Substitutions in a nanobody against an Acinetobacter GyrI-like protein

The target was a GyrI-like small molecule binding domain-containing protein from Acinetobacter.

Target sequence: MQFKTPVTIVGAKPVDFKDDKTGRHYDYVTLYVEMPLDQSQGKNWGNAIEVFKWLDHTNIEKLKTLKAPLKCEMLVEAVSTGKETNLVCLDVYLPQAKPA

Starting nanobody, numbered sequentially: QVQLVETGGGLVQAGGSLRLSCAASGRTSGIQIVAWFRQAPGTEREFVALIFRPGEPVYADSVKGRFVISRDNDKNMAYLQMNSLKSEDTAIYYCGARRRLTSGNLNDADQYDYWGQGTQVTVSS

Predicted starting complex, target first:
């Protein structure tokens, strides 16, 4: 079950790391997405940063010619383990890179 | 300001069905996530189901296949159809809402900004 949502990406970093002790491979781009806090109750101040994983780490190359902050659309899917439900990023729809 | 009101609770025999409604009023534009939680005496609120604005649902394992969550964004309503009810489903059912998406764990009650006062569901054997 997938849907698109508008986001503002404020940063990203690639992660390509194999943990020798567990054998787990961490292979993704960490996306830092700025979200306004809900101000309707008057208690909150400023914006939150939400963190998503965008598989795989080579997707960092799609951001090379772009600058943060970047307004775009993110394709998300809810993933449930029975104890947790989290949104995961399946893809980011970026503007085309300008010719050099 | 968002106000949530749950209706549709009551007494039902095991194996029966109930349909809960959650009506939202106030600044309801842009509510991305509506969830149902439940609380039995002496317990913390337990996640039951959630639904995103586009209509994608998620269920707790204990209710999957028996409960159906839905929402009508035009009417600012969310619904929980509860089928094949069991005595362990007895609880106060709460509707919660969150305006923004989050990367946090949506099964946690602390992710929701607005709550109704709850409706009692009692399942007799």
């Amino acid at each position: 079950m997938q849907f698109k949502t508008p986001v503002t990406i404020v940063g990203a970093k690639p992660v390509d790391f194999k943990d020798d002790k567990t054998g787990r491979h961490y292979d993704y781009v960490t996306l830092y997405v700025e979200m306004p806090l809900d101000q309707s109750q008057g208690k909150n101040w400023g914006n939150a940063i939400e963190v998503f994983k965008w598989l795989d780490h080579t997707n960092i190359e799609k951001l090379k010619t772009l600058k943060a902050p970047l307004k775009c659309e993110m394709l998300v899917e809810a993933v449930s383990t029975g104890k947790e439900t989290n949104l995961v990023c399946l893809d980011v729809y970026l503007p085309q890179a300008k010719p050099a | 300001q968002v106000q949530l009101v749950e209706t549709g609770g009551g007494l039902v025999q095991a194996g029966g069905s109930l349909r809960l409604s959650c009506a939202a009023s106030g600044r309801t534009s842009g509510i991305q996530i509506v969830a149902w939680f439940r609380q039995a005496p002496g317990t913390e609120r337990e996640f039951v189901a959630l639904i995103f604005r586009p209509g994608e649902p998620v269920y707790a394992d204990s209710v999957k296949g028996r409960f159906v969550i839905s929402r009508d964004n035009d009417k600012n309503m969310a619904y929980l159809q509860m089928n094949s009810l069991k005595s362990e489903d007895t609880a106060i059912y709460y509707c919660g809402a969150r305006r923004r998406l989050t990367s946090g764990n949506l099964n946690d009650a602390d992710q929701y900004d607005y709550w109704g006062q709850g409706t009692q569901v009692t399942v007799s054997s």

All structures and effects on binding were predicted by computer, and none was measured.

1. The binder bearing N107H was predicted to underperform the starting design. In CDR3, N107 had lain against target K83 and E84 and hydrogen-bonded to the K83 backbone and to T85. The mutant could not be placed reliably, so how the larger imidazole affected these contacts was unclear. N107 stayed.

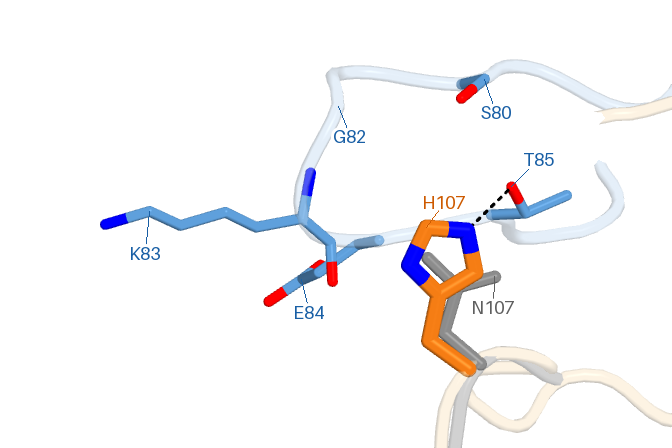
N107H near target K83, E84 and T85, with the old side chain gray, the new one orange and target residues blue. In every panel, a dashed line is a polar contact in that particular model; some don't hold up in repeat predictions, and the text doesn't count them.

2. L101I, N107H and D113G in CDR3 together produced tighter predicted binding than the starting design. I101 kept the leucine's contacts with target F3, T5 and L87 and added M35 and F52, suggesting that its branched shape suited this hydrophobic patch. H107 preserved the asparagine's hydrogen bonds and also packed against target T85. G113 removed a likely repulsion from target D38, though a backbone hydrogen bond to target Q41 went too. Binder R98 gained a salt bridge to target E50, while binder R99 lost its bridge to D38. No single substitution could be credited, and this mutant became the working design.

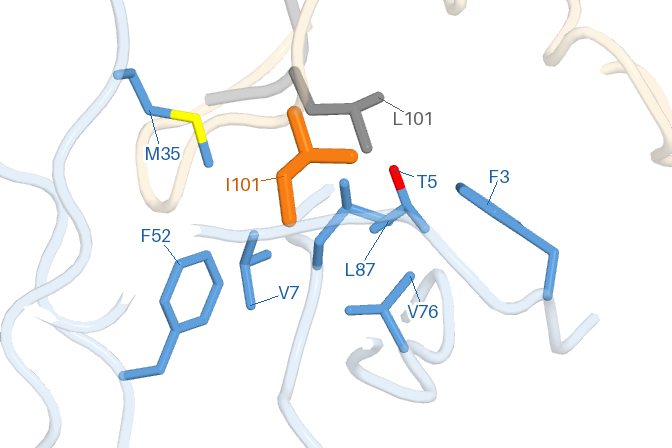
L101I among target F3, T5, M35, F52 and L87.

3. V58P, when placed in the working design, unfavorably shifted predicted binding. This CDR2 position touched target T85 with either side chain, but binder Q32 lost its packing against target F3, as did binder Y114 against target D38. Proline may have strained the local backbone. V58 was retained.

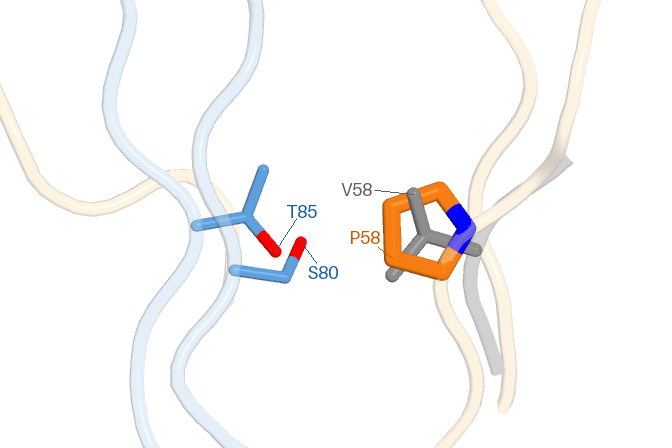
V58P beside target S80 and T85.

4. G55P with G104D likely disfavored complex formation strongly. G55 in CDR2 had no persistent target contact, whereas the backbone of G104 in CDR3 had hydrogen-bonded to target N86. No dependable pose emerged. Either glycine might have allowed a backbone shape that its replacement could not, and both were kept.

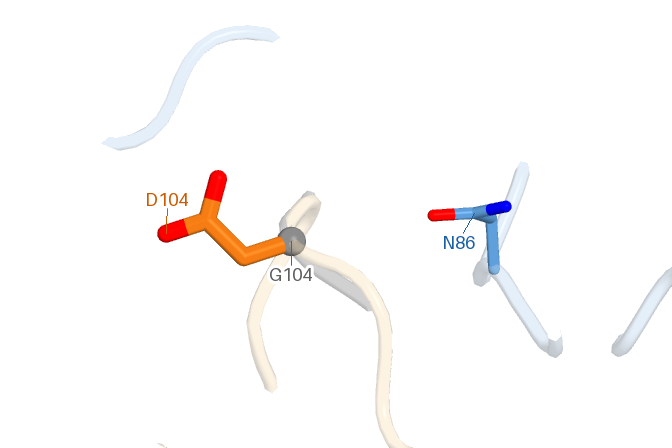
G104D next to target N86.

5. With Q111R, binding to the target was predicted to be better. Q111 in CDR3 had made no lasting contact, and the arginine only grazed target E50. Attraction to that acidic residue was plausible, but so marginal a contact did not establish the cause. R111 joined the working design.

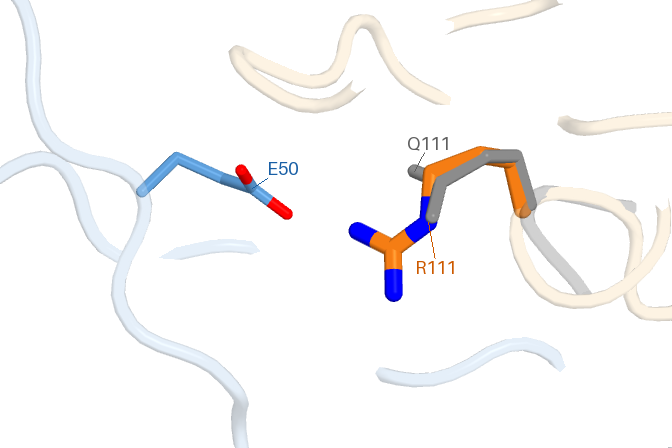
Q111R and target E50.

6. The binder bearing R99I fell far below the working design in predicted binding. Both side chains only brushed target D38, and binder R98 even gained a salt bridge to it, so the contacts did not explain the loss. Positive charge near D38, or the shape of CDR3, may have mattered. R99 remained.

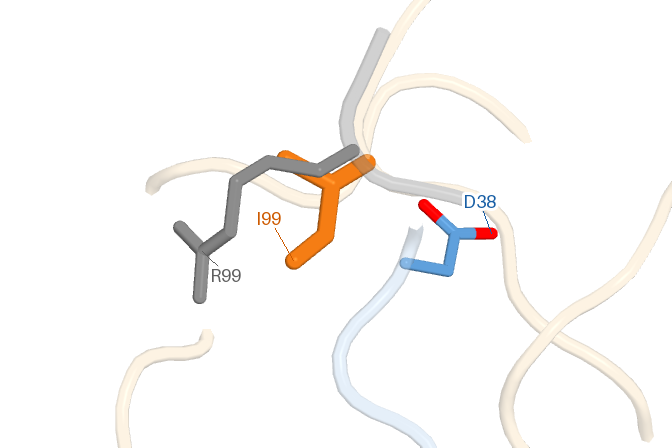
R99I near target D38.

7. R100M, S103I and L106K, compared with the working design, produced much looser predicted binding. In CDR3, R100 had rested on target M35 and P36, and L106 had packed on target T85 and paired with its backbone. S103 had hydrogen-bonded to target E50 and the V51 backbone, a role that isoleucine's side chain cannot fill. The mutant's placement was uncertain and the cause unresolved. None was kept.

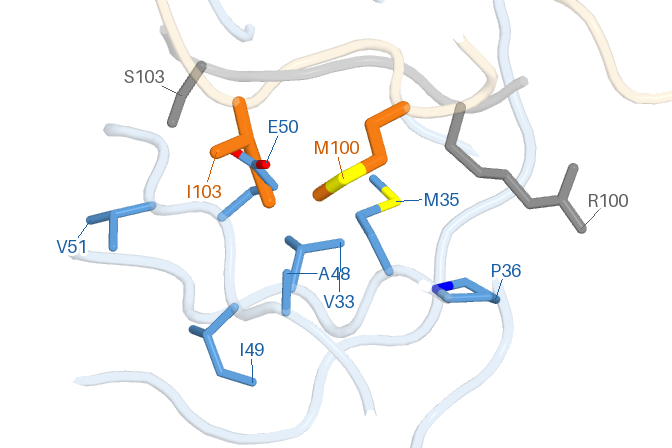
S103I and R100M laid onto the earlier design's pose, near target M35, P36, E50 and V51.

8. R98Y and N105Y, when placed in the working design, shifted predicted binding very unfavorably. The first removed the charge that had paired with target E50. The second put a bulky ring where a small amide had lain against target E84 and hydrogen-bonded to the T85 backbone. Either could have been responsible, and no reliable complex was modelled. Both were dropped.

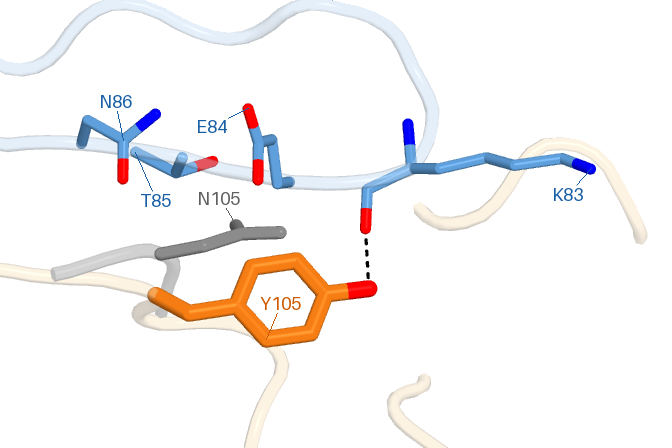
N105Y beside target K83, E84, T85 and N86.

9. Q32N, S103A and H107N together likely disfavored complex formation by a wide margin. Q32 in CDR1 had reached target F3, and H107 had contacted target K83, E84 and T85. Alanine lacked the hydroxyl through which S103 had engaged target E50 and V51. Without a trustworthy pose these effects could not be separated, and the working design stood.

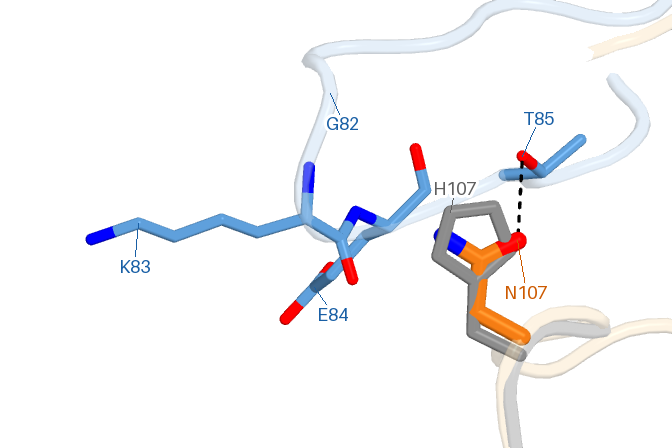
H107N near target G82, K83, E84 and T85.

10. With R98L, I101L and S103P, binding was expected to be far poorer. The mutant gave up the charge facing target E50, restored the starting leucine at the patch around target F3, and replaced both the hydroxyl and backbone NH of S103. It had no well-defined pose. Lost polar bonding around E50 was a plausible but unisolated cause, and the mutant was discarded.

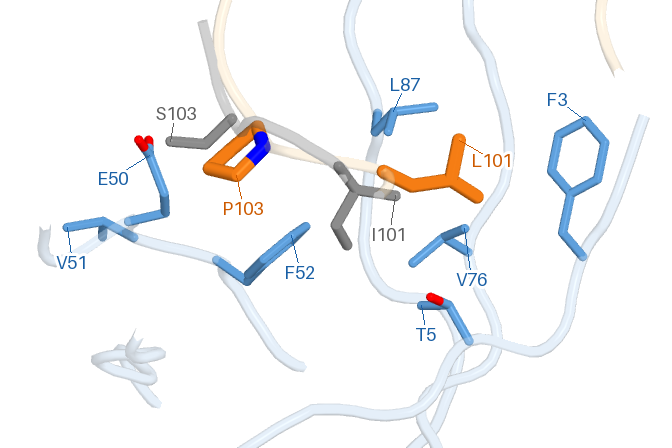
I101L and S103P near target F3, T5, E50, V51, F52 and L87.

11. The binder bearing R100M, L106R and Y114D was predicted to underperform the working design badly. R100 had contacted target M35 and P36, and L106 target T85. Y114, late in CDR3, had packed against target D38 and S40 and hydrogen-bonded to the Q39 backbone. An aspartate there might have been repelled by D38, but the model was too uncertain to tell. None was carried forward.

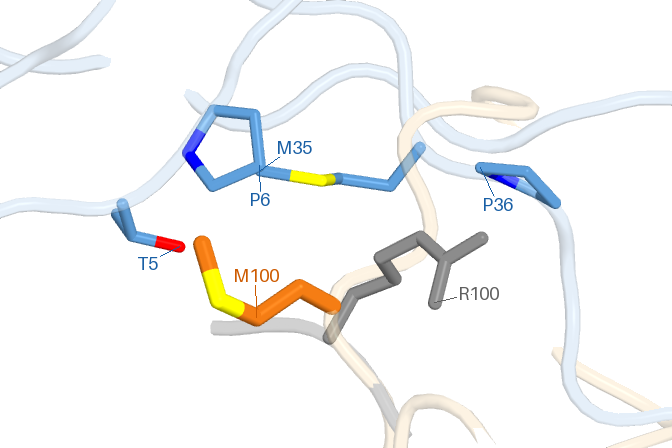
R100M laid onto the earlier design's pose, near target T5, P6, M35 and P36.

12. N105L alone, compared with the working design, produced far looser predicted binding and no credible pose. N105 had packed against target E84 and hydrogen-bonded to the T85 backbone and, through its own backbone, to target N86. Leucine is similar in size but has no amide, suggesting that the site needed side-chain hydrogen bonding, with a geometry that the tyrosine of mutant 8 may also have lacked. N105 stayed.

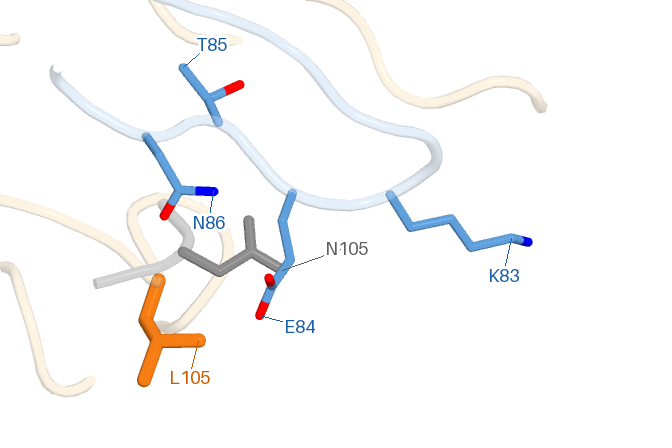
N105L beside target E84, T85 and N86.

13. F52L and V58F, when placed in CDR2 of the working design, favorably shifted predicted binding. Binder L52 kept its contact with target L87 but gave up F3 and A78. F58 extended beyond target T85 to cover A78 and S80, and binder L50 and L106 gained packing on target T85 and L87, respectively. The relocated ring appeared to suit this surface of small residues, although the pair did not separate the contributions. Both entered the working design.

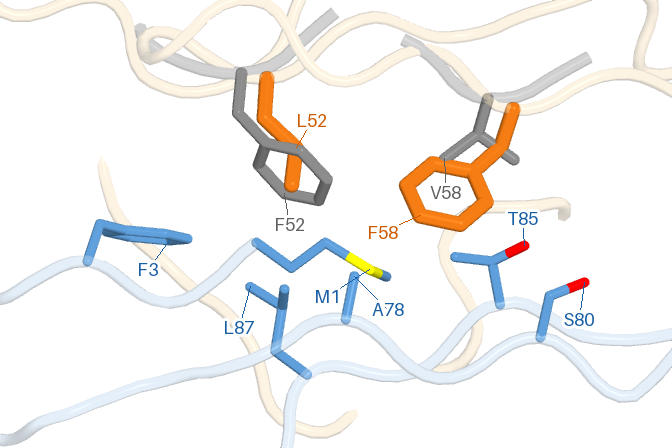
F52L and V58F near target F3, A78, S80, T85 and L87.

14. A109P likely left complex formation about the same. Neither residue at this CDR3 position made sustained contact with the target, consistent with a site away from the interface that tolerated a rigid backbone. A109 was retained.

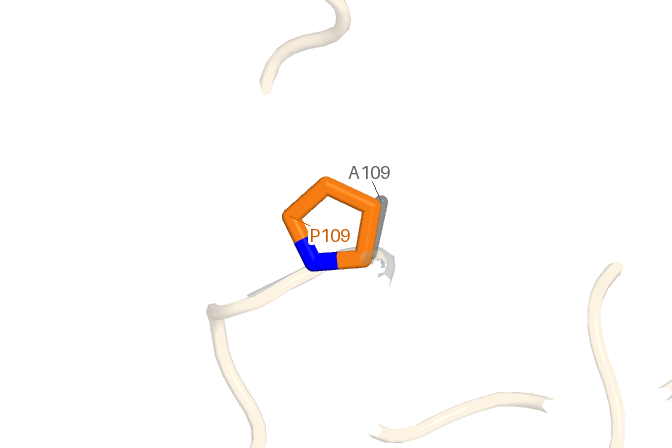
A109P, with no target residue close enough to be drawn.

15. With F58R, predicted binding was much poorer. Arginine hydrogen-bonded to target S80 and the A78 backbone but lost the ring's packing on A78, S80 and T85. The new bonds apparently did not repay the lost nonpolar contact and the cost of stripping water from a charged group. F58 stayed.

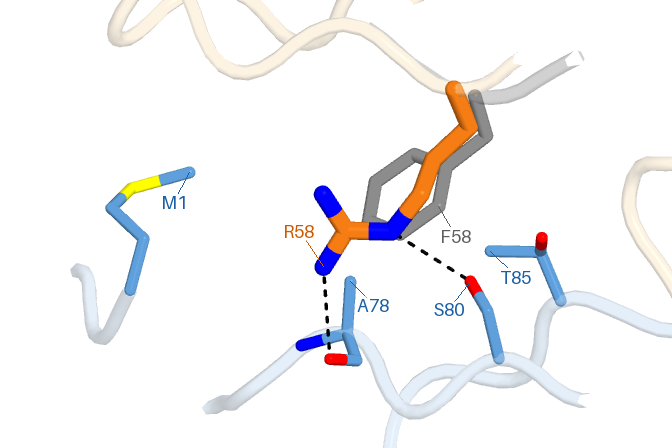
F58R facing target A78, S80 and T85.

16. The binder bearing R98H and R100V was modelled as far weaker than the working design. H98 packed on target M35 in place of the salt bridge to E50. V100 still touched target M35 and P36 but lost the hydrogen bond to the P6 backbone. Binder I101 also exchanged target M35 for V7. Packing seemed a poor replacement for the arginines' polar contacts, though neither change was isolated. Both arginines remained.

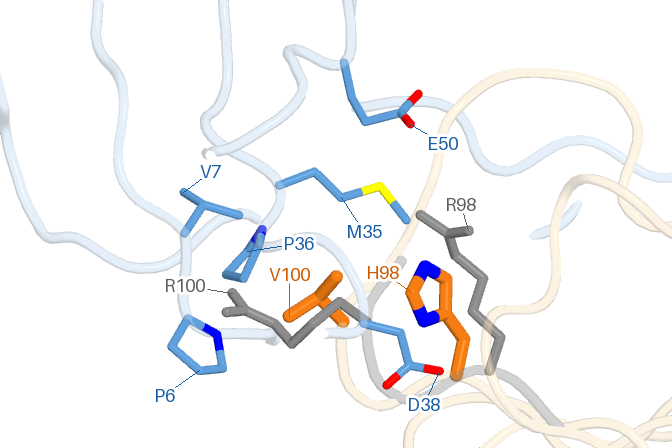
R100V and R98H near target P6, M35, P36 and E50.

17. L52Y and S103I, compared with the working design, produced much looser predicted binding, with no secure placement. Binder L52 had packed on target L87, where tyrosine may have been too large with F58 also present. S103 again lost the hydroxyl serving target E50 and V51. Every mutant lacking this serine fared far worse, but always with other substitutions present. Neither change was adopted.

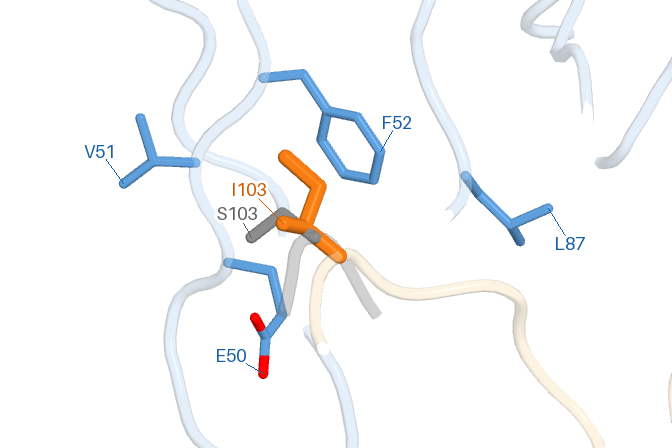
S103I near target E50, V51, F52 and L87.

18. F58V, when placed in the working design, unfavorably shifted predicted binding. Valine still touched target T85 but no longer reached A78 or S80. Because binder L52 was unchanged, this reversal showed that the phenylalanine itself helped in this background, probably through its broader packing. F58 was kept.

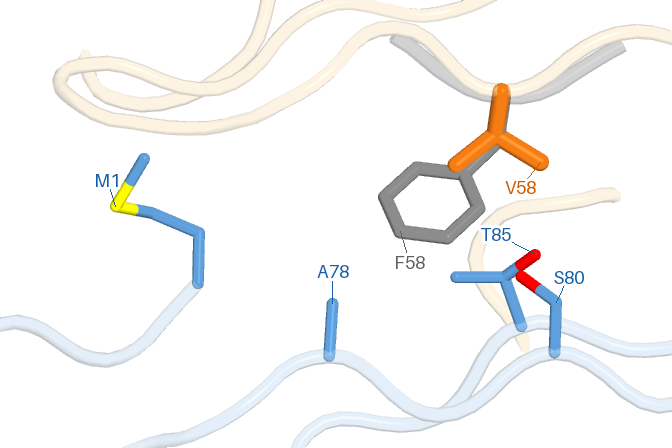
F58V beside target A78, S80 and T85.

The best design overall was mutant 13, carrying F52L, V58F, L101I, N107H, Q111R and D113G. It was predicted to bind far better than the starting design, with a confidently modelled interface.

Final sequence: QVQLVETGGGLVQAGGSLRLSCAASGRTSGIQIVAWFRQAPGTEREFVALILRPGEPFYADSVKGRFVISRDNDKNMAYLQMNSLKSEDTAIYYCGARRRITSGNLHDADRYGYWGQGTQVTVSS

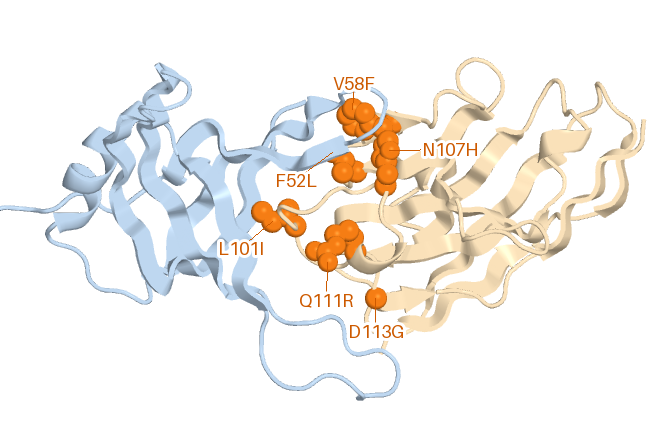
The whole final complex, with the target pale blue, the binder pale orange and side chains that differ from the start as orange spheres.

The predictions favored a binder that combined nonpolar packing with well-placed hydrogen bonds, mostly from CDR3. For packing, they favored an aromatic ring at binder 58 over target A78, S80 and T85, and accepted leucine at 52 against target L87 and isoleucine at 101 in the patch of target F3, T5, M35, F52 and L87. Binder N105 supplied an amide to the target T85 backbone, flanked by a glycine at 104 and backbone pairing from L106. H107 fitted against target K83 to T85, but had scored as an improvement only together with I101 and G113.

Around acidic target E50 and D38, the predictions favored small hydroxyl side chains at binder 102 and 103, arginines at 98, 99 and 111, and no acid at 113, with R100 reaching the target P6 backbone and Y114 resting on D38. Of these, only R99 and R111 were tested singly. The clearest changes to avoid were leucine at 105, isoleucine at 99, and arginine, proline or valine at 58. Combined mutants also argued against replacing S103, R98 or R100.